Target, a GIY-YIG domain-containing protein: MQKEYSVYMMTNERNTVIYTGVTNDLERRVYEHKQKITKGFTRRYNICKLIYTEYFSDINEAIAREKQIKAGSRKNKEQLIRDFNPKWKDLSDAL

Starting nanobody, numbered sequentially along its chain: AVQLQASGGGFVQPGGSLRLSCAASGFTKSILAMGWFRQAPGKEREFVSAINRLLGNTYYADSVKGRFTISRDNSKNTVYLQMNSLRAEDTATYYCAAIRTNAIRDRDAYSYWGQGTQVTVSS

The two are predicted to dock like this:
Amino acid sequence: MQKEYSVYMMTNERNTVIYTGVTNDLERRVYEHKQKITKGFTRRYNICKLIYTEYFSDINEAIAREKQIKAGSRKNKEQLIRDFNPKWKDLSDAL
Amino acid sequence: AVQLQASGGGFVQPGGSLRLSCAASGFTKSILAMGWFRQAPGKEREFVSAINRLLGNTYYADSVKGRFTISRDNSKNTVYLQMNSLRAEDTATYYCAAIRTNAIRDRDAYSYWGQGTQVTVSS
Repeated sequence: MQKEYSVYMMTNERNTVIYTGVTNDLERRVYEHKQKITKGFTRRYNICKLIYTEYFSDINEAIAREKQIKAGSRKNKEQLIRDFNPKWKDLSDAL
Repeated sequence: AVQLQASGGGFVQPGGSLRLSCAASGFTKSILAMGWFRQAPGKEREFVSAINRLLGNTYYADSVKGRFTISRDNSKNTVYLQMNSLRAEDTATYYCAAIRTNAIRDRDAYSYWGQGTQVTVSS
């Protein structure tokens, strides 16, 4: 069975709030955020667009990367997004 | 795991064209980008071009800009490198590669590598 982990960033419609997460099922997690099934931060701020992702086969590497991104400034997160997805397009349909 | 199959190499005169293909199979949803590196005898493997799987953004080494065009066919999990205006210095073994992260130009960050295909540009 292939194991895959994703570190991802999502944002609201106006691109004003960035959420960083890690999951073993990116498509399902994005669906849950868009349907407001998740609680806390992502529901409160209407997080709805997938704007960044990286993939890992090892959960420890994924967790370490998530922590690294979360510890970074807003500016650092924006630079990762700008290099990867300069128009901040929602990637969810391309998954 | 992901398997990459490259094809399309050959012999061509200076100024000629070749088109390389690289088909991906296996767990291809783990790929963030696919691209090409090349290695001439006695030299390090160097970045040539890549294309992002999700957005289709393209990246080129300065030495090939304007001459090479990378493209993709999403339905076939295949990328193509159209090489025009070929020069003797483009002679190399070309390797298809796939990366899971955003370090697109970093050879050491690529997780999957195909077999090389030889491109020879000679008079």

All structures and binding outcomes here were predicted by computation, and none was measured in an assay.

## Position 29

The first variant put tyrosine in place of the binder's Lys29, a CDR1 residue that formed a salt bridge with target Glu27. It scored far below the starting design, which remained the working design. No reliable binding pose emerged, probably because a neutral aromatic ring could not replace the charge pair.

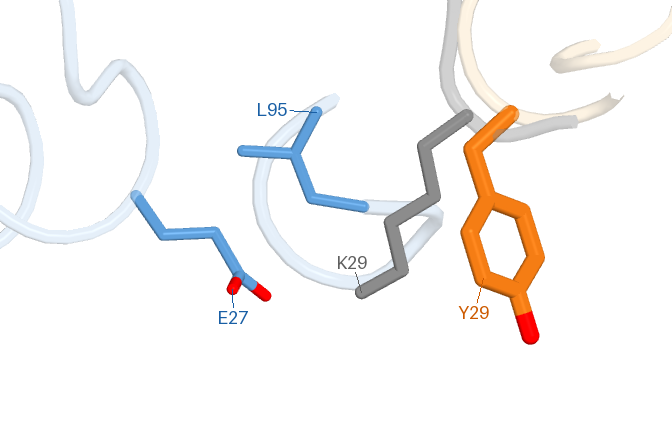
Tyrosine (orange) in place of binder Lys29 (gray), with target Glu27 and Leu95 (blue). The close-ups each come from a single predicted structure, whose polar contacts are dashed; the text counts only contacts that most of the models share.

## Position 99

Threonine went in place of the binder's Ile99, a CDR3 residue without consistent target contact. Predicted affinity decreased. Threonine made no lasting contact either, while binder Asn52 gained a hydrogen bond to the backbone of target Phe84 and binder Thr101 left target Glu54. Isoleucine may have helped indirectly by supporting the loop's shape.

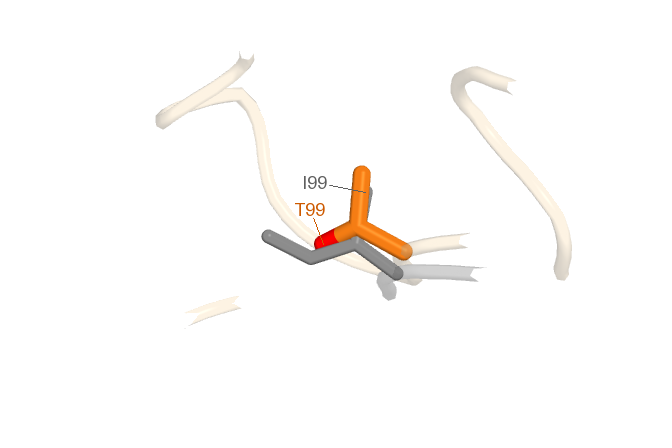
Threonine in place of binder Ile99, with no target residue near enough to show.

## Position 27

In CDR1, tyrosine was tried in place of Phe27, which lay against target Gln2 and Glu4. The variant scored about level with the working design and was not kept. Tyrosine retained only the Glu4 contact, and binder Arg100 gained a hydrogen bond to the backbone of target Phe56. The added hydroxyl apparently offered no net benefit.

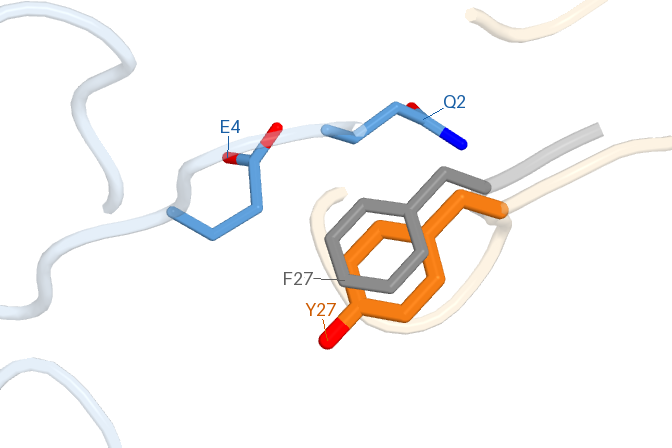
Tyrosine in place of binder Phe27, with target Gln2 and Glu4.

## Positions 32 and 55

This variant combined isoleucine in place of binder Leu32, which touched target Tyr55 and Phe84, with phenylalanine in place of binder Leu55, which touched target Asn85, Lys89 and Leu91. The modelled interface deteriorated sharply, and the binder could not be placed with confidence. Altered branching in CDR1 or extra bulk in CDR2 could have spoiled the fit.

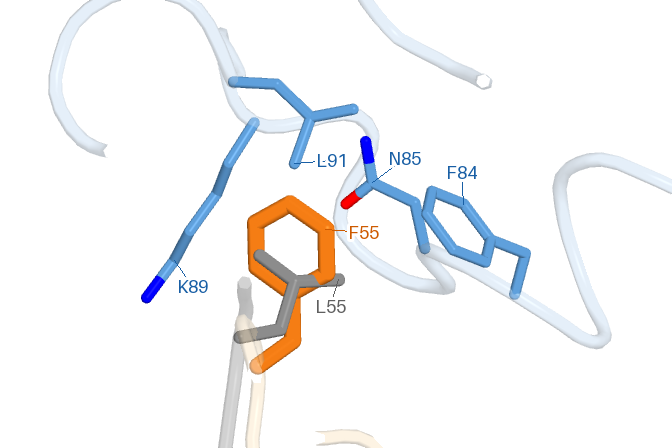
Phenylalanine in place of binder Leu55, with target Phe84, Asn85, Lys89 and Leu91.

## Positions 55 and 101

Alanine in place of binder Leu55 came with lysine in place of binder Thr101. The leucine had rested on target loop residues Asn85, Lys89 and Leu91, and the threonine on Glu54 in a target strand. Predicted affinity increased, and both mutations entered the working design.

Alanine still touched target Asn85, and its backbone hydrogen-bonded to target Lys89. The new lysine lay against target Phe56 and formed a salt bridge with target Glu61. Less bulk in CDR2 or longer reach in CDR3 may have helped, but neither mutation was tested alone.

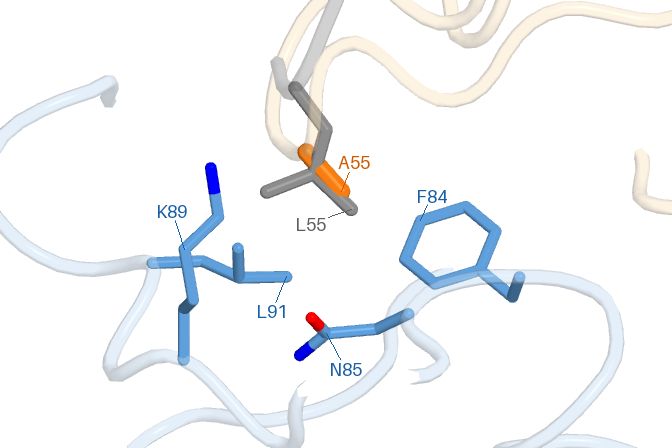
Alanine in place of binder Leu55, with target Phe84, Asn85, Lys89 and Leu91.

## Glycine at 32

Next came glycine in place of binder Leu32, by then nestled against target Thr53, Tyr55 and Phe84. The variant scored below the working design. Glycine only grazed target Tyr55, and new contacts from binder Ala55 and Asn102 apparently could not make up for the lost hydrophobic side chain.

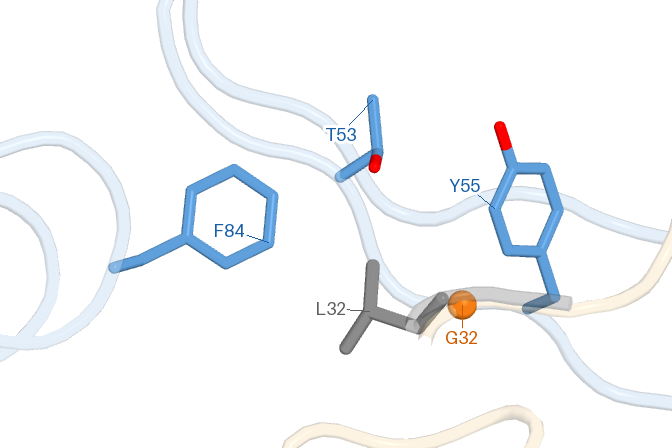
Glycine in place of binder Leu32, with target Thr53, Tyr55 and Phe84.

## Positions 30 and 59

The binder received leucine in place of Ser30, which brushed target Glu4 and Tyr55, and arginine in place of Tyr59, which hydrogen-bonded to the backbone of target Asp83. Predicted affinity decreased greatly.

Leucine made fuller contact with serine's neighbours, and arginine kept the hydrogen bond. However, binder Leu32 lost target Thr53 and Tyr55, and binder Lys101 lost its salt bridge. Either mutation may have unsettled these other contacts.

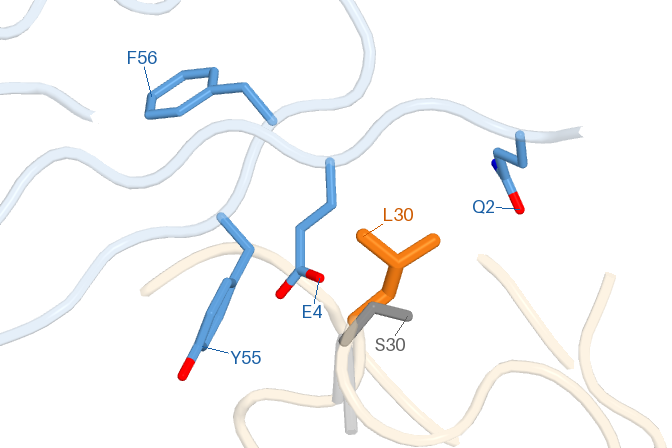
Leucine in place of binder Ser30, with target Gln2, Glu4, Tyr55 and Phe56.

## Proline at 32

Proline was put in place of Leu32, the CDR1 residue contacting target Thr53, Tyr55 and Phe84. This variant scored far below the working design and had no dependable pose. Proline's short, rigid ring probably both reduced packing and distorted the loop.

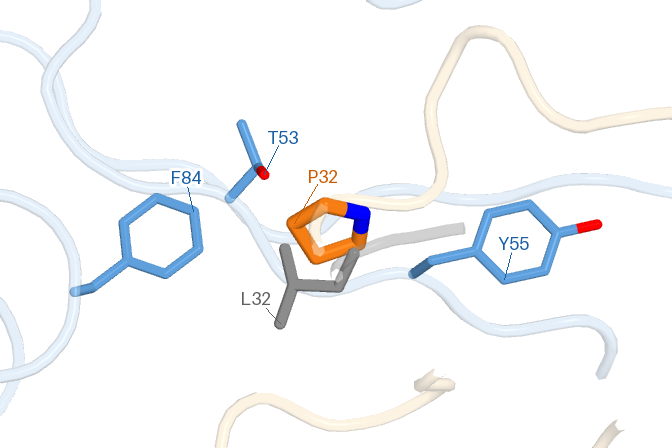
Proline in place of binder Leu32, with target Thr53, Tyr55 and Phe84.

## Aspartate at 57

In CDR2, aspartate went in place of Asn57, which touched target Pro86 and hydrogen-bonded to the backbone of target Asp83. The modelled interface deteriorated severely, leaving the binder's placement uncertain. A charged aspartate side chain cannot donate a hydrogen bond, and it was probably repelled by target Asp83 and nearby carbonyl oxygens.

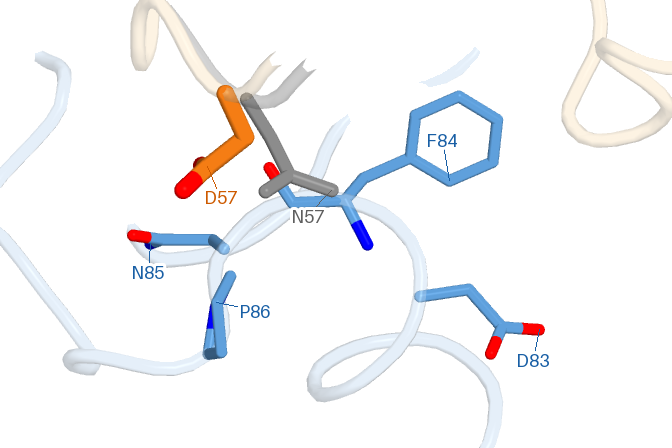
Aspartate in place of binder Asn57, with target Asp83, Phe84, Asn85 and Pro86.

## Threonine at 57

Another variant had threonine in place of binder Asn57, the partner of target Asp83 and Pro86. It scored above the working design and replaced it. Threonine stayed against Pro86 but hydrogen-bonded to the backbone of target Phe84, and the backbone of binder Asn102 gained a bond to target Glu54. A compact, neutral, branched side chain seemed to suit this spot.

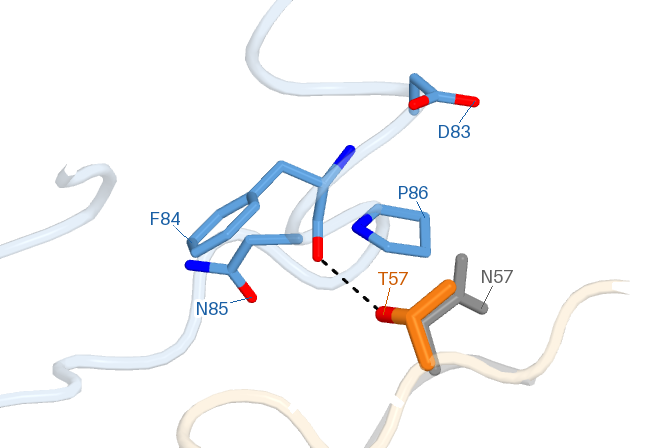
Threonine in place of binder Asn57, with target Asp83, Phe84, Asn85 and Pro86.

## Positions 57 and 101

Valine in place of binder Thr57 was paired with isoleucine in place of binder Lys101. Threonine had contacted target Phe84 and Pro86, and lysine target Phe56 and Glu61. The modelled interface improved, and both mutations were carried forward.

Valine kept only Pro86, while isoleucine lay across target Glu54 and Phe56. A hydrogen bond and a salt bridge had both gone, suggesting that nonpolar fit mattered more here, although each mutation's share remained unknown.

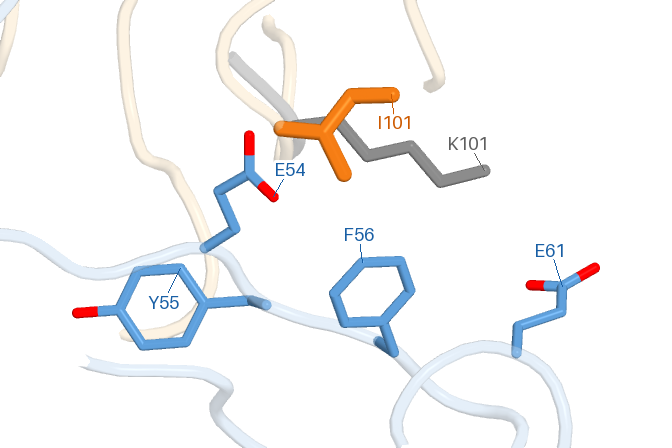
Isoleucine in place of binder Lys101, with target Glu54, Tyr55, Phe56 and Glu61.

## Positions 57 and 100

The binder was given tyrosine in place of Val57, which touched target Pro86, and valine in place of Arg100. That CDR3 arginine formed a salt bridge with target Glu4, besides packing and hydrogen bonds with target Tyr55 and Phe56. Predicted affinity decreased steeply.

The binder shifted, with tyrosine reaching target Asn85, Pro86 and Lys87 and valine holding no stable contact. Binder Lys29 also lost its salt bridge. Removing arginine's network was a plausible cause, but tyrosine's bulk could also have displaced the binder.

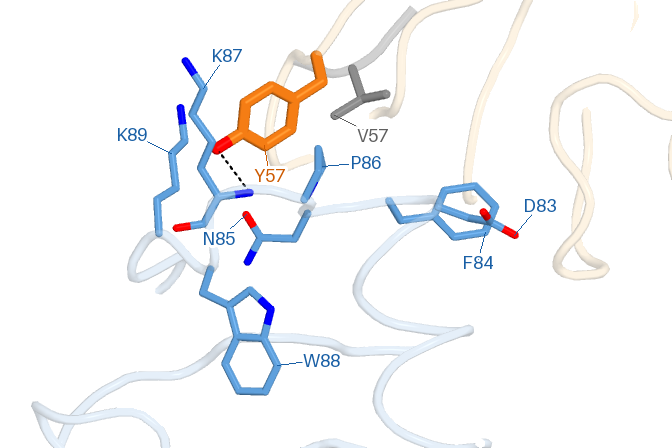
Tyrosine in place of binder Val57, with target residues Asp83 through Lys89.

## Positions 32 and 54

Glutamate in place of binder Leu32 accompanied phenylalanine in place of binder Leu54. The first leucine had touched target Thr53, Tyr55 and Phe84, and the second target Leu91, Ala94 and Leu95. The pair scored far below the working design, with no convincing pose. A charge against aromatic residues, an oversized ring or both may have been responsible.

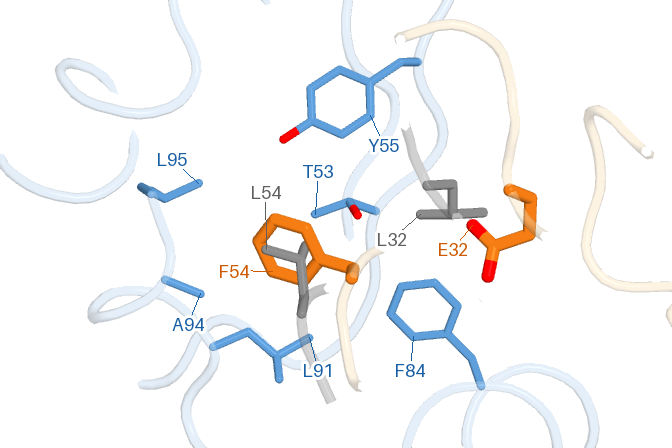
Phenylalanine in place of binder Leu54 and glutamate in place of binder Leu32, with target Thr53, Tyr55, Phe84, Leu91, Ala94 and Leu95.

## Position 102

In CDR3, tyrosine went in place of Asn102, which touched and hydrogen-bonded to target Tyr52 and Glu54. A large decrease in predicted affinity followed. Tyrosine kept Glu54 and reached the target helix at Leu80, Asp83 and Phe84, but lost Tyr52. Binder Arg100 and Ile101 each lost some packing, so the ring may have levered CDR3 away from the target strand.

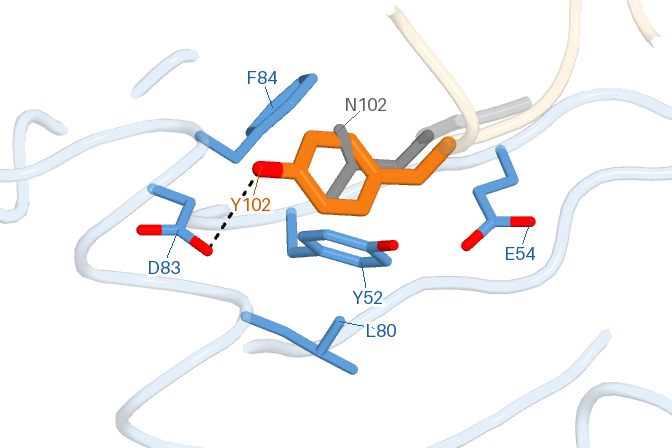
Tyrosine in place of binder Asn102, with target Tyr52, Glu54, Leu80, Asp83 and Phe84.

## Position 54

Tyrosine was tested in place of binder Leu54, which sat against target Leu91, Ala94 and Leu95. The modelled interface deteriorated greatly. Tyrosine kept those partners, added target Thr53 and Tyr55, and hydrogen-bonded to the latter. Meanwhile, binder Arg53 lost its bond to that tyrosine, and binder Arg100 its bond to target Phe56. The larger ring probably disturbed better interactions than it supplied.

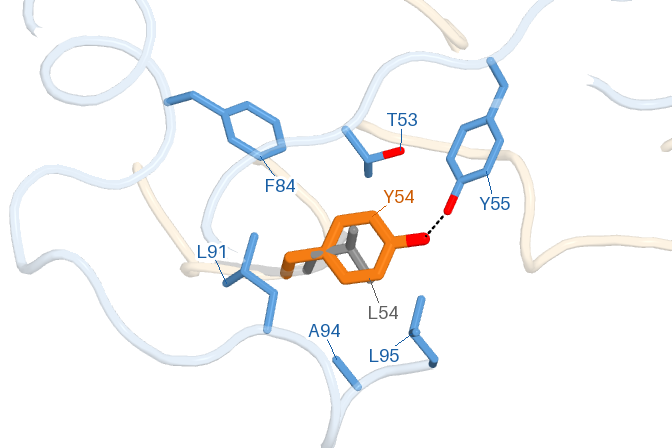
Tyrosine in place of binder Leu54, with target Thr53, Tyr55, Phe84, Leu91, Ala94 and Leu95.

## Positions 52 and 55

CDR2 received serine in place of Asn52, which touched target Phe84 and hydrogen-bonded to its backbone, and leucine in place of Ala55, which touched target Asn85. The variant scored far below the working design, and its pose was unresolved. Serine may have been too short to keep the bond, or leucine too large in this setting, although the starting design had accommodated it.

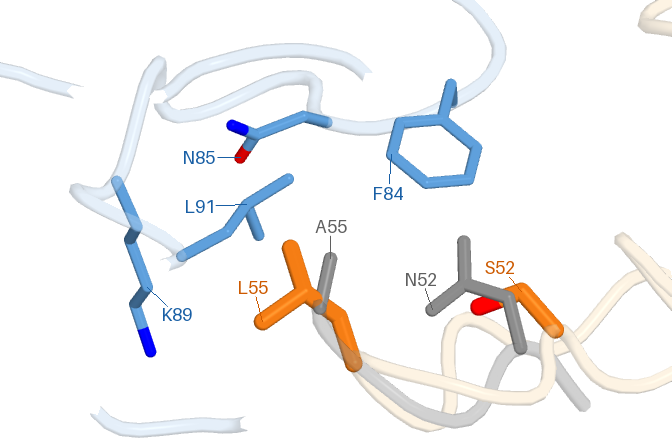
Leucine in place of binder Ala55 and serine in place of binder Asn52, with target Phe84, Asn85, Lys89 and Leu91.

## What the predictions favored

The best design carried alanine in place of Leu55, valine in place of Asn57 and isoleucine in place of Thr101. It scored far above the start, with a confidently predicted interface.

Its sequence: AVQLQASGGGFVQPGGSLRLSCAASGFTKSILAMGWFRQAPGKEREFVSAINRLAGVTYYADSVKGRFTISRDNSKNTVYLQMNSLRAEDTATYYCAAIRINAIRDRDAYSYWGQGTQVTVSS

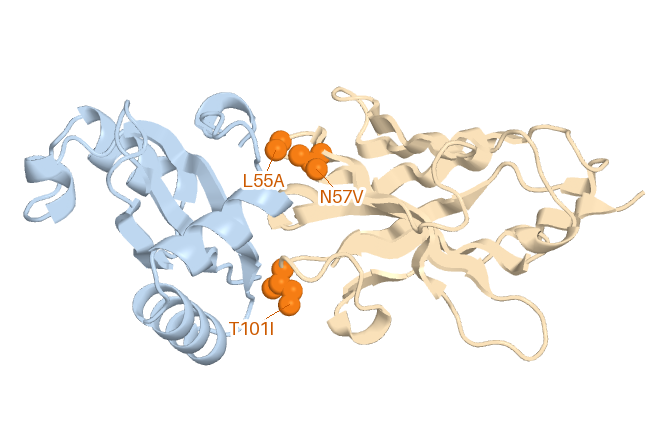
The final complex, with the target pale blue, the binder pale orange and the mutated side chains as orange spheres.

The predictions favored a binder that engaged both the target's Tyr52 to Phe56 strand and its Asp83 to Leu95 stretch. Along the strand, the preferred CDR3 offered Arg100 for backbone hydrogen bonds and a salt bridge to target Glu4, nonpolar Ile101 for packing, and small, polar Asn102. Binder Leu32 and Leu54 covered hydrophobic patches, Lys29 supplied a positive charge opposite target Glu27, and binder position 27 accepted phenylalanine or tyrosine.

In CDR2, Asn52, Arg53 and Tyr59 supplied hydrogen bonds, while compact, neutral residues fared best at 55 and 57. The final residues at binder positions 55, 57 and 101 were supported only by paired mutations.

The predictions disfavored a binder with aspartate at 57, glycine or proline at 32, threonine at 99, or tyrosine at 29, 54 or 102. Larger side chains that gained contacts while established ones were lost repeatedly went with lower predicted affinity.